Mutating a minibinder against a histidine kinase/HSP90-like ATPase domain

The target is a histidine kinase/HSP90-like ATPase domain-containing protein from Sphaerisporangium rufum.

Target sequence: MTETAGTIGTVETMETAETGAVGRMPGIGRLAPAAVTDRTRSLYDLLAEWSRRTRVNVEVWAMPALPVADAVADAVYDVVAEVLRLVETHTAPRTLSFALTTGRGGLRLTICDDGRGAGPAGTARSAEIMKRCFRQVGGTLTVRAVAGEGLTVHGRIRP

Starting binder sequence: EIYKLKENVKATLEEETKNGFVKVKLTYDDGSEETVVATVRSRSGNRLVIYLDDKDYEIDVNL

Here is the predicted structure of the unmutated complex.
Amino acid sequence: MTETAGTIGTVETMETAETGAVGRMPGIGRLAPAAVTDRTRSLYDLLAEWSRRTRVNVEVWAMPALPVADAVADAVYDVVAEVLRLVETHTAPRTLSFALTTGRGGLRLTICDDGRGAGPAGTARSAEIMKRCFRQVGGTLTVRAVAGEGLTVHGRIRP
Amino acid sequence: EIYKLKENVKATLEEETKNGFVKVKLTYDDGSEETVVATVRSRSGNRLVIYLDDKDYEIDVNL
């Protein structure tokens, strides 16, 4: 009778507890919540709220396990906010992929979406804003925008 | 222009998505490691060209 609980429902919630958590944030996948620090918590919340509002799935591939400097966290936040604004103007975005890592080679930010966006001219102002955000903390950032393709952003701050 | 990683660095492909993200573990000759996320430019057999740190690098996915 109730053994269905073990195999389906999987599970219980076990599984379902996991499912319950996913239910509250249905647009975020691949999160690493235990690795989120206070400064990157705002970034996580930005992505989660954006995903919920837009119904675009957000895949978080990496978040730093250790704290980053406040100015760096703010620069990253501002870049991500600008990317999210851009992607809202894209045709049929279904997934935005995000990674933020720190390590021996410094901090690296990588973002892309699978929608169809404007080309370089339609993206130029946003690209300059994002590049300036990273320049202000000693980093560099590149933006790839091809008409009818998703946006790709790569940022780096050397150690 | 396509570069090779320096001889003191080994790359191990950990994960790849359909949308072109790759998670790569870099292992250095002093035993230290770091995980990076890059994007795929092209693939030919066991060779993968990834974009990382403003350069294209060729790596062997069987390393």

All structures here are predicted, and every verdict on binding is computed from their interfaces rather than measured.

Candidate 1. A38N is predicted to weaken binding relative to the starting design. Ala38, in the binder's third strand, has no consistent contact with the target, whereas Asn38 forms a hydrogen bond to the target's His154. However, the binder shifts on the target, and its Phe21 loses contact with the target's Ile111. The larger, polar side chain may be hard to accommodate without disturbing the fit elsewhere, at a cost the new bond does not repay. The mutation is dropped.

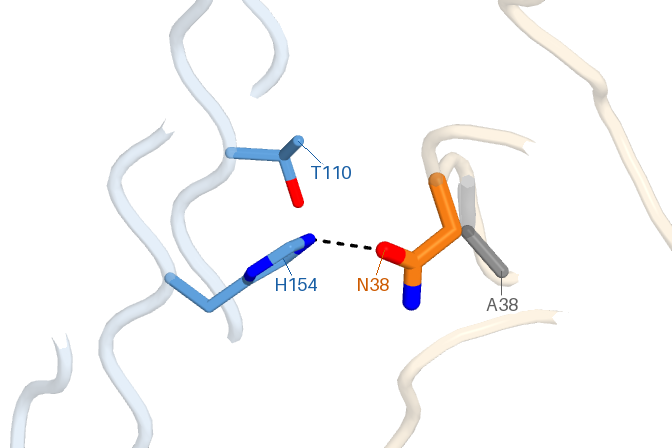
A38N is shown near the target's Thr110 and His154, with the old side chain in gray, the new one in orange and target residues in blue. Only one of the repeated predictions is pictured each time, with dashes for its possible hydrogen bonds; the text goes by what most predictions agree on, which may be fewer bonds.

Candidate 2. With D53F, predicted binding is much weaker than for the starting design. Asp53, in a binder loop, forms salt bridges with the target's Arg108 and Arg156. Phe53 lies against the target's His154, Gly155 and Arg156, but has no charge to pair with either arginine. The binder moves, bringing its Thr39 against the target's Cys112 and its Tyr51 against the target's Arg144 and Thr152. Meanwhile, binder Asn19 loses its hydrogen bond to target Ser97, and binder Phe21 leaves target Phe98 and Thr110. The salt bridges probably help hold the binder in position, and Asp53 stays.

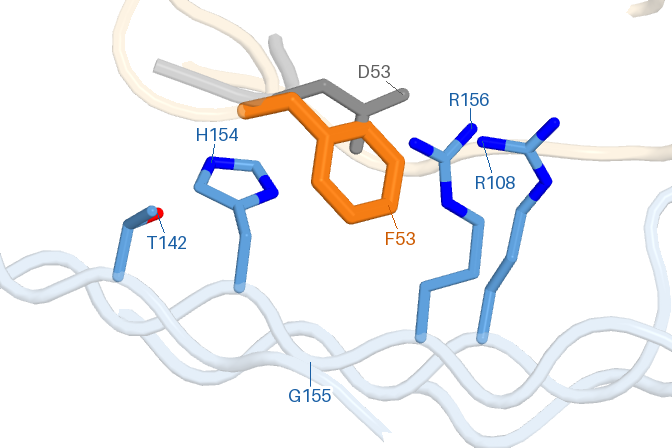
D53F is shown with the target's Arg108, Thr142, His154, Gly155 and Arg156, with the old binder superimposed on the new pose.

Candidate 3. The mutation Y51K lowers the predicted binding strength, so the starting design remains the best design so far. Tyr51, in the binder's fourth strand, rests against the target's His154. Lys51 still reaches that histidine, though the binder settles in a different position. A flat aromatic ring likely makes a better partner for the histidine than a flexible chain does. Lysine also brings positive charge to a target face already rich in arginine, which may add to the penalty.

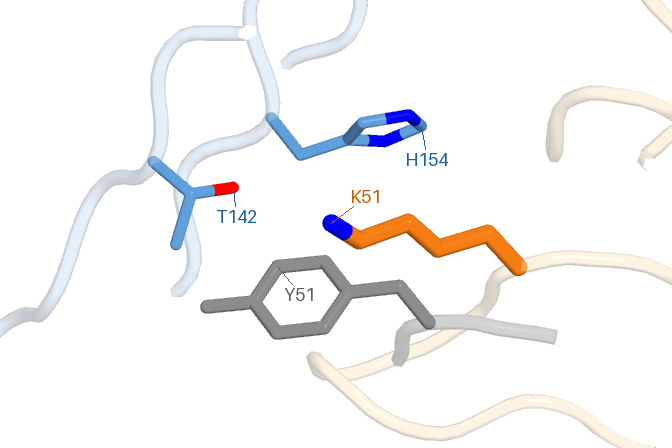
Y51K is shown beside the target's Thr142 and His154.

Candidate 4. K23D is expected to weaken binding. Lys23, in the binder's second strand, lies against the target's Trp61 and donates a hydrogen bond to its backbone, but also sits close to the like charge of the target's Arg30. Asp23 removes that repulsion, still touches Trp61 and forms a salt bridge with the target's Arg24. It also gives up the backbone hydrogen bond, and the binder is displaced. The better charge pairing apparently counts for less than lysine's reach and its bond to Trp61. Lys23 is retained.

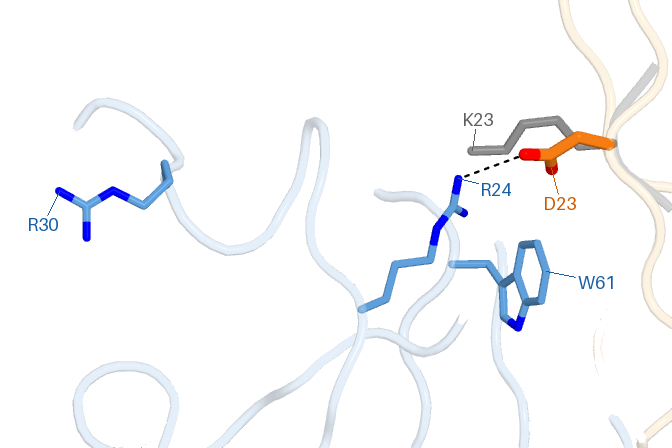
K23D is shown with the target's Arg24, Arg30 and Trp61.

Candidate 5. For E34R, the prediction is a large loss of binding strength. Glu34, in the binder's third strand, accepts hydrogen bonds from the backbone of the target's Arg104 and Gly105, lies along Arg104 and forms a salt bridge with the target's Arg108. With Arg34, the complex cannot be placed reliably, so there are no new contacts to interpret. Arginine cannot accept those hydrogen bonds and would put a positive charge near two others, which plausibly explains the result. The starting design is still the best design so far.

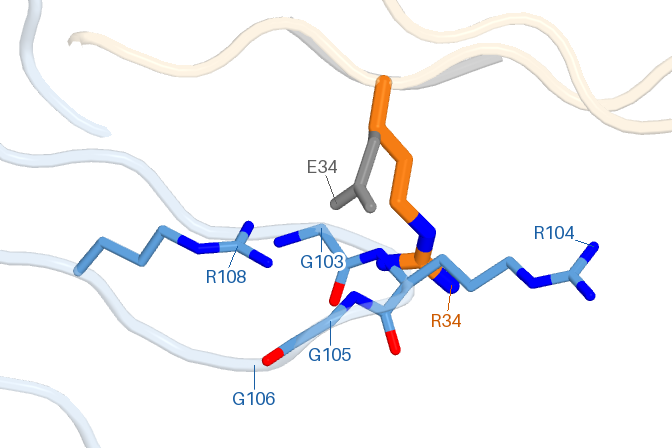
E34R is shown with the target's Gly103, Arg104, Gly105, Gly106 and Arg108, with the variant overlaid on the earlier design's pose.

Candidate 6. S32E is predicted to strengthen binding. Ser32, also in the binder's third strand, makes a hydrogen bond to the target's Arg104. The longer Glu32 lies against that arginine and forms a salt bridge with it. The binder's Asp30 and Glu34 already engage Arg104, and this positively charged target loop seems to have room for another acidic partner. S32E is carried forward, and this candidate becomes the best design so far.

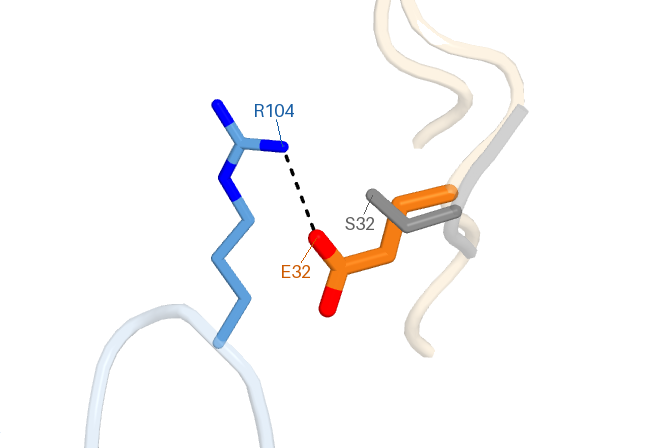
S32E is shown next to the target's Arg104.

Candidate 7. T39A weakens predicted binding compared with the S32E design. Thr39, in the binder's third strand, both touches the target's His154 and forms a hydrogen bond with it. Ala39 does neither and only grazes the target's Thr110 and Thr152. New contacts appear between binder Tyr51 and target Thr142, and between binder Leu52 and target Arg108, but they do not make up the difference. Threonine's hydroxyl and its extra bulk may both matter, and this mutation cannot separate them because it removes both. Thr39 is kept.

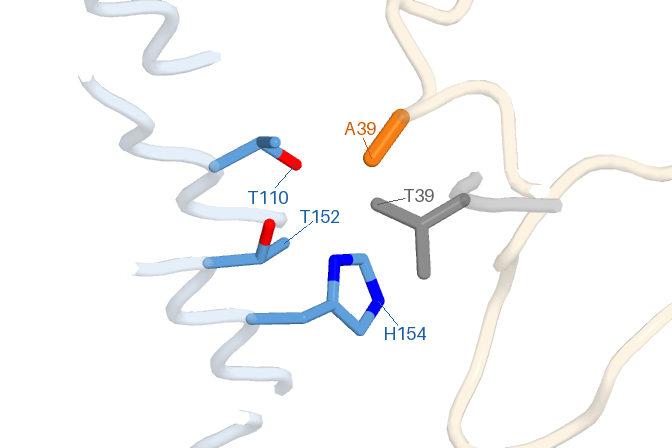
T39A is shown with the target's Thr110, Thr152 and His154.

Candidate 8. Predicted binding strengthens with T17S. Thr17, in the binder's first strand, rests against the target's Trp61, and Ser17 does the same. Removing a methyl group might let the strand sit more comfortably beside the tryptophan, but the contacts themselves do not explain the gain. The best design so far now carries T17S and S32E.

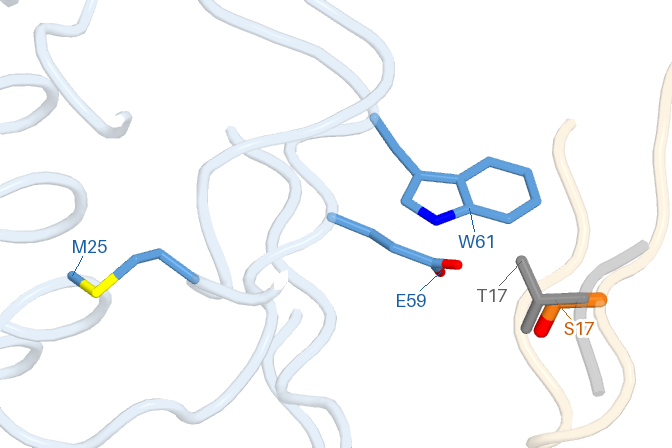
T17S is shown with the target's Met25, Glu59 and Trp61.

Candidate 9. A38N, this time made alongside T17S and S32E, is predicted to weaken binding sharply. The binder's Ala38 again has no lasting target contact, and here Asn38 only brushes the target's Thr110 and His154, without the hydrogen bond seen in candidate 1. Binder Val37 gains contact with target Trp61, and binder Leu52 with target Arg108, but binder Phe21 once more loses target Ile111. This suggests that asparagine unsettles the surrounding interface while adding little of its own. The mutation is discarded.

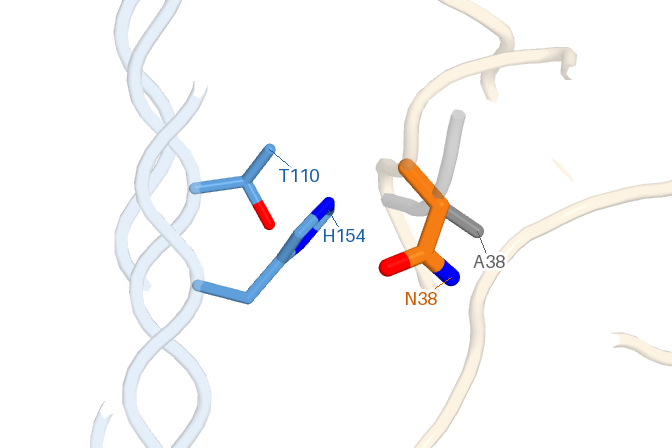
A38N in the T17S and S32E background is shown with the target's Thr110 and His154.

Candidate 10. The F21N candidate is expected to bind more weakly than the best design so far. Phe21, in the binder's second strand, covers a broad patch of the target formed by Trp61, Ser97, Phe98, Thr110, Ile111 and Cys112. Asn21 keeps the Trp61 contact and makes a hydrogen bond to Ser97, but no longer reaches the rest. A large hydrophobic ring can bury this stretch of the target's sheet, and a small polar side chain probably leaves too much of it uncovered. Phe21 remains.

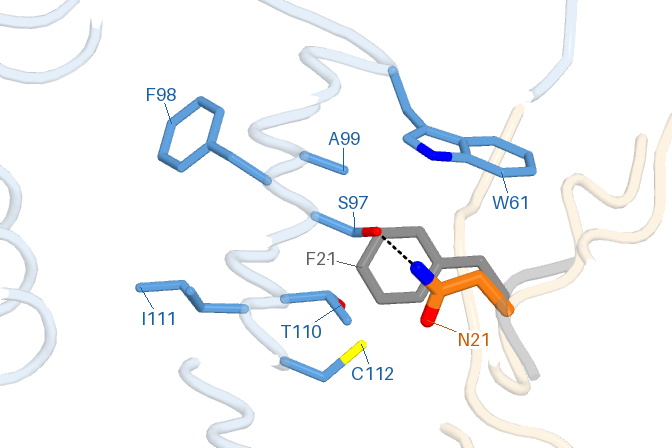
F21N is shown with the target's Trp61, Ser97, Phe98, Ala99, Thr110, Ile111 and Cys112.

Candidate 11. V37F gives stronger predicted binding. Val37, in the binder's third strand, touches the target's Ala99 and makes a backbone hydrogen bond to the target's Thr110. Phe37 preserves both and extends to the target's Trp61, Ala62 and Thr101. Nearby, binder Phe21 gains target Ala99, binder Thr39 gains target Cys112 and Thr152, and binder Lys23 is no longer close to the like charge of target Arg30. The ring appears to fill space that valine leaves open and to seat the neighboring residues more closely. V37F joins T17S and S32E in the best design so far.

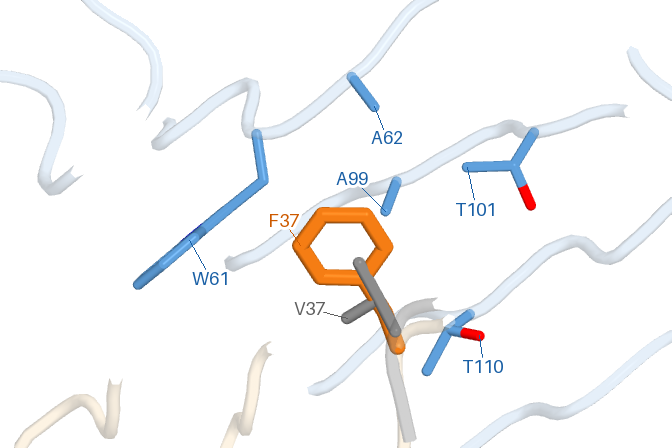
V37F is shown with the target's Trp61, Ala62, Ala99, Thr101 and Thr110.

Candidate 12. S17A leaves predicted binding about the same. The binder's Ser17 lies against the target's Trp61, while Ala17 makes only glancing contact with it. The serine hydroxyl therefore seems dispensable. Together with candidate 8, this suggests that a small side chain is enough here, and that the earlier gain may have come from removing threonine's branch. With no advantage to alanine, Ser17 is kept.

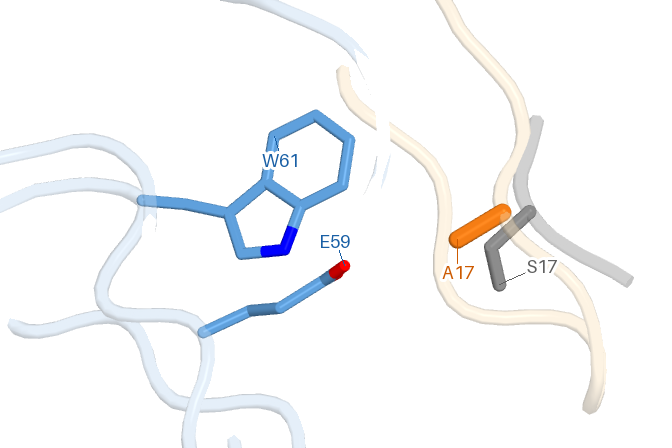
S17A is shown near the target's Glu59 and Trp61.

Candidate 13. Made in the design that also carries V37F, A38N is predicted to weaken binding greatly. The binder's Ala38 now lightly touches the target's Thr110 and His154, and Asn38 does no more than that. Binder Leu52 gains contact with target Arg108, while binder Thr39 stops resting against target His154. In all three backgrounds, asparagine at this position comes with the loss of a contact made by another binder residue. Tight space beside the target's sheet is a possible reason, and Ala38 stays.

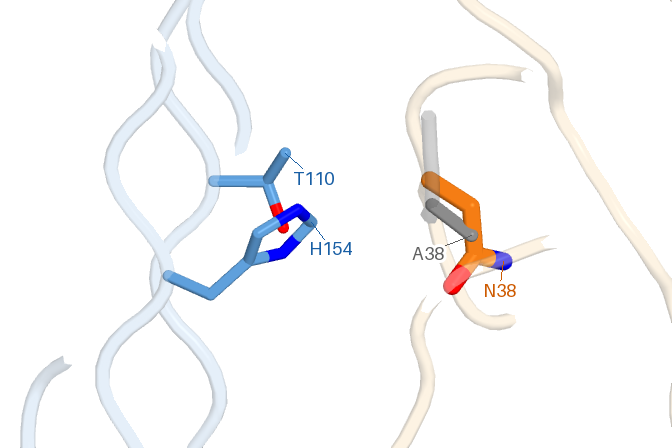
A38N in the background that includes V37F is shown with the target's Thr110 and His154.

Candidate 14. Binding is predicted to weaken with F37L. Leu37 keeps the binder's backbone hydrogen bond to the target's Thr110 and still touches the target's Trp61 and Ala99, but it falls short of Ala62 and Thr101, which Phe37 reaches. Binder Thr39 also loses target Cys112. Valine and leucine both fare worse than phenylalanine, so hydrophobic character alone seems insufficient, and the ring's size and flat shape probably matter. The best design so far keeps Phe37.

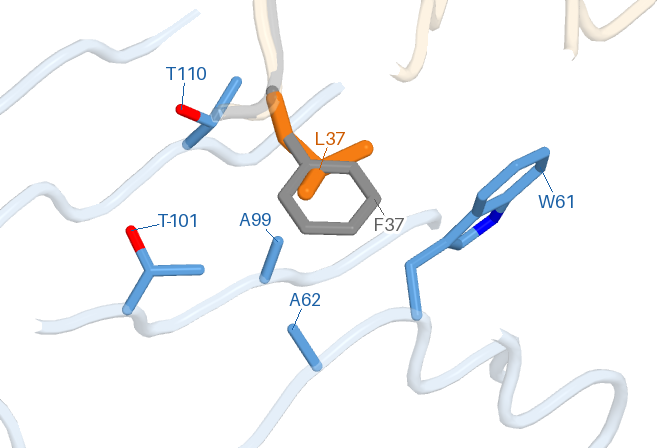
F37L is shown with the target's Trp61, Ala62, Ala99, Thr101 and Thr110.

Candidate 15. T27I makes no appreciable difference to predicted binding. Neither Thr27 nor Ile27, in the binder's second strand, has a persistent contact with the target. Both are branched side chains well suited to a strand, and changing polarity away from the interface would be expected to do little. The mutation is not carried forward.

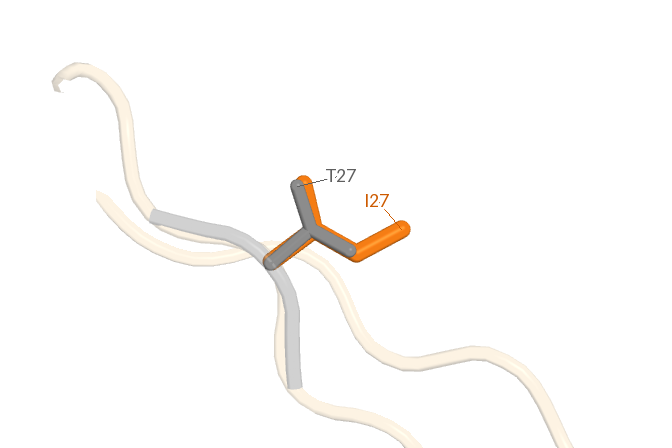
T27I is shown with no target residue close enough to be drawn.

Candidate 16. With K18P, computed binding is essentially unchanged. Lys18 sits in a binder loop without any stable target contact, and Pro18 makes none either. The loop appears to tolerate both the loss of charge and proline's more restricted backbone. Lys18 is retained.

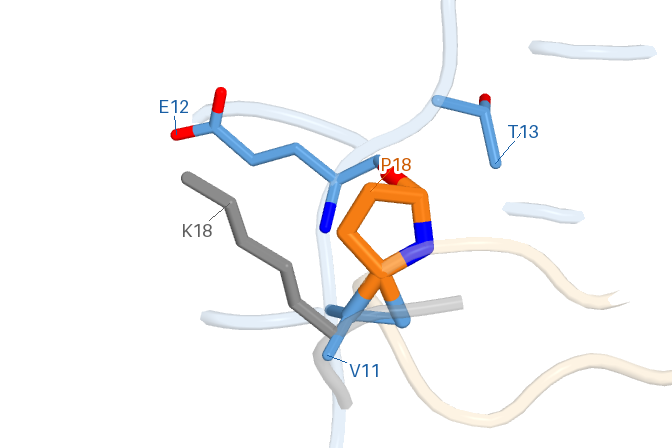
K18P is shown with the target's Val11, Glu12 and Thr13.

The best design overall is candidate 11, carrying T17S, S32E and V37F. It is predicted to bind much more strongly than the starting design, and its interface is modelled with confidence.

Final binder sequence: EIYKLKENVKATLEEESKNGFVKVKLTYDDGEEETVFATVRSRSGNRLVIYLDDKDYEIDVNL

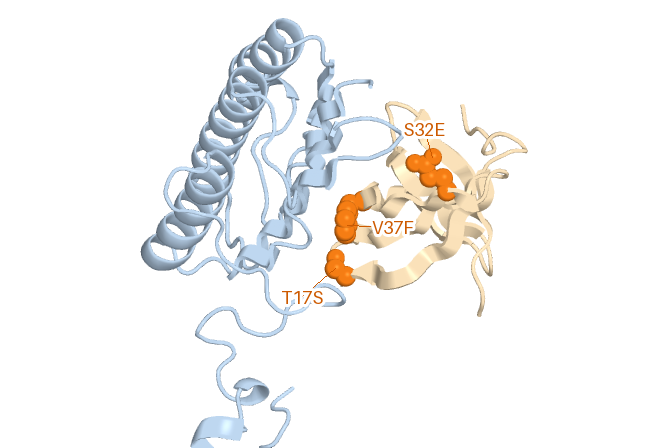
The whole final complex is shown with the target in pale blue, the binder in pale orange and the side chains that differ from the start as orange spheres.

Against this target, the predictions favor aromatic side chains at binder positions 21 and 37, covering the target's sheet around Ala99 and the adjacent Trp61, with the backbone of position 37 bonded to the target's Thr110. Beside Trp61, they favor a small binder residue at 17, either serine or alanine, and lysine over aspartate at 23. At the target's His154, the preferred binder residues are Thr39, which offers a hydroxyl, and Tyr51, which offers a ring and in the final design also bonds to the target's Thr142.

The target's Arg104, Arg108 and Arg156 call for acidic partners. The binder's Glu32, Glu34 and Asp53 supply them, along with Asp30, which is not tested here. The largest predicted losses come from reversing the charge at binder position 34, replacing the acid at 53 with a hydrophobic ring, and putting asparagine in place of Ala38. The predictions also disfavor smaller side chains at binder positions 21, 37 and 39, and new polar contacts that come at the expense of the existing fit. The mutations tried at binder positions 18 and 27, which lack steady target contacts, bring no predicted benefit.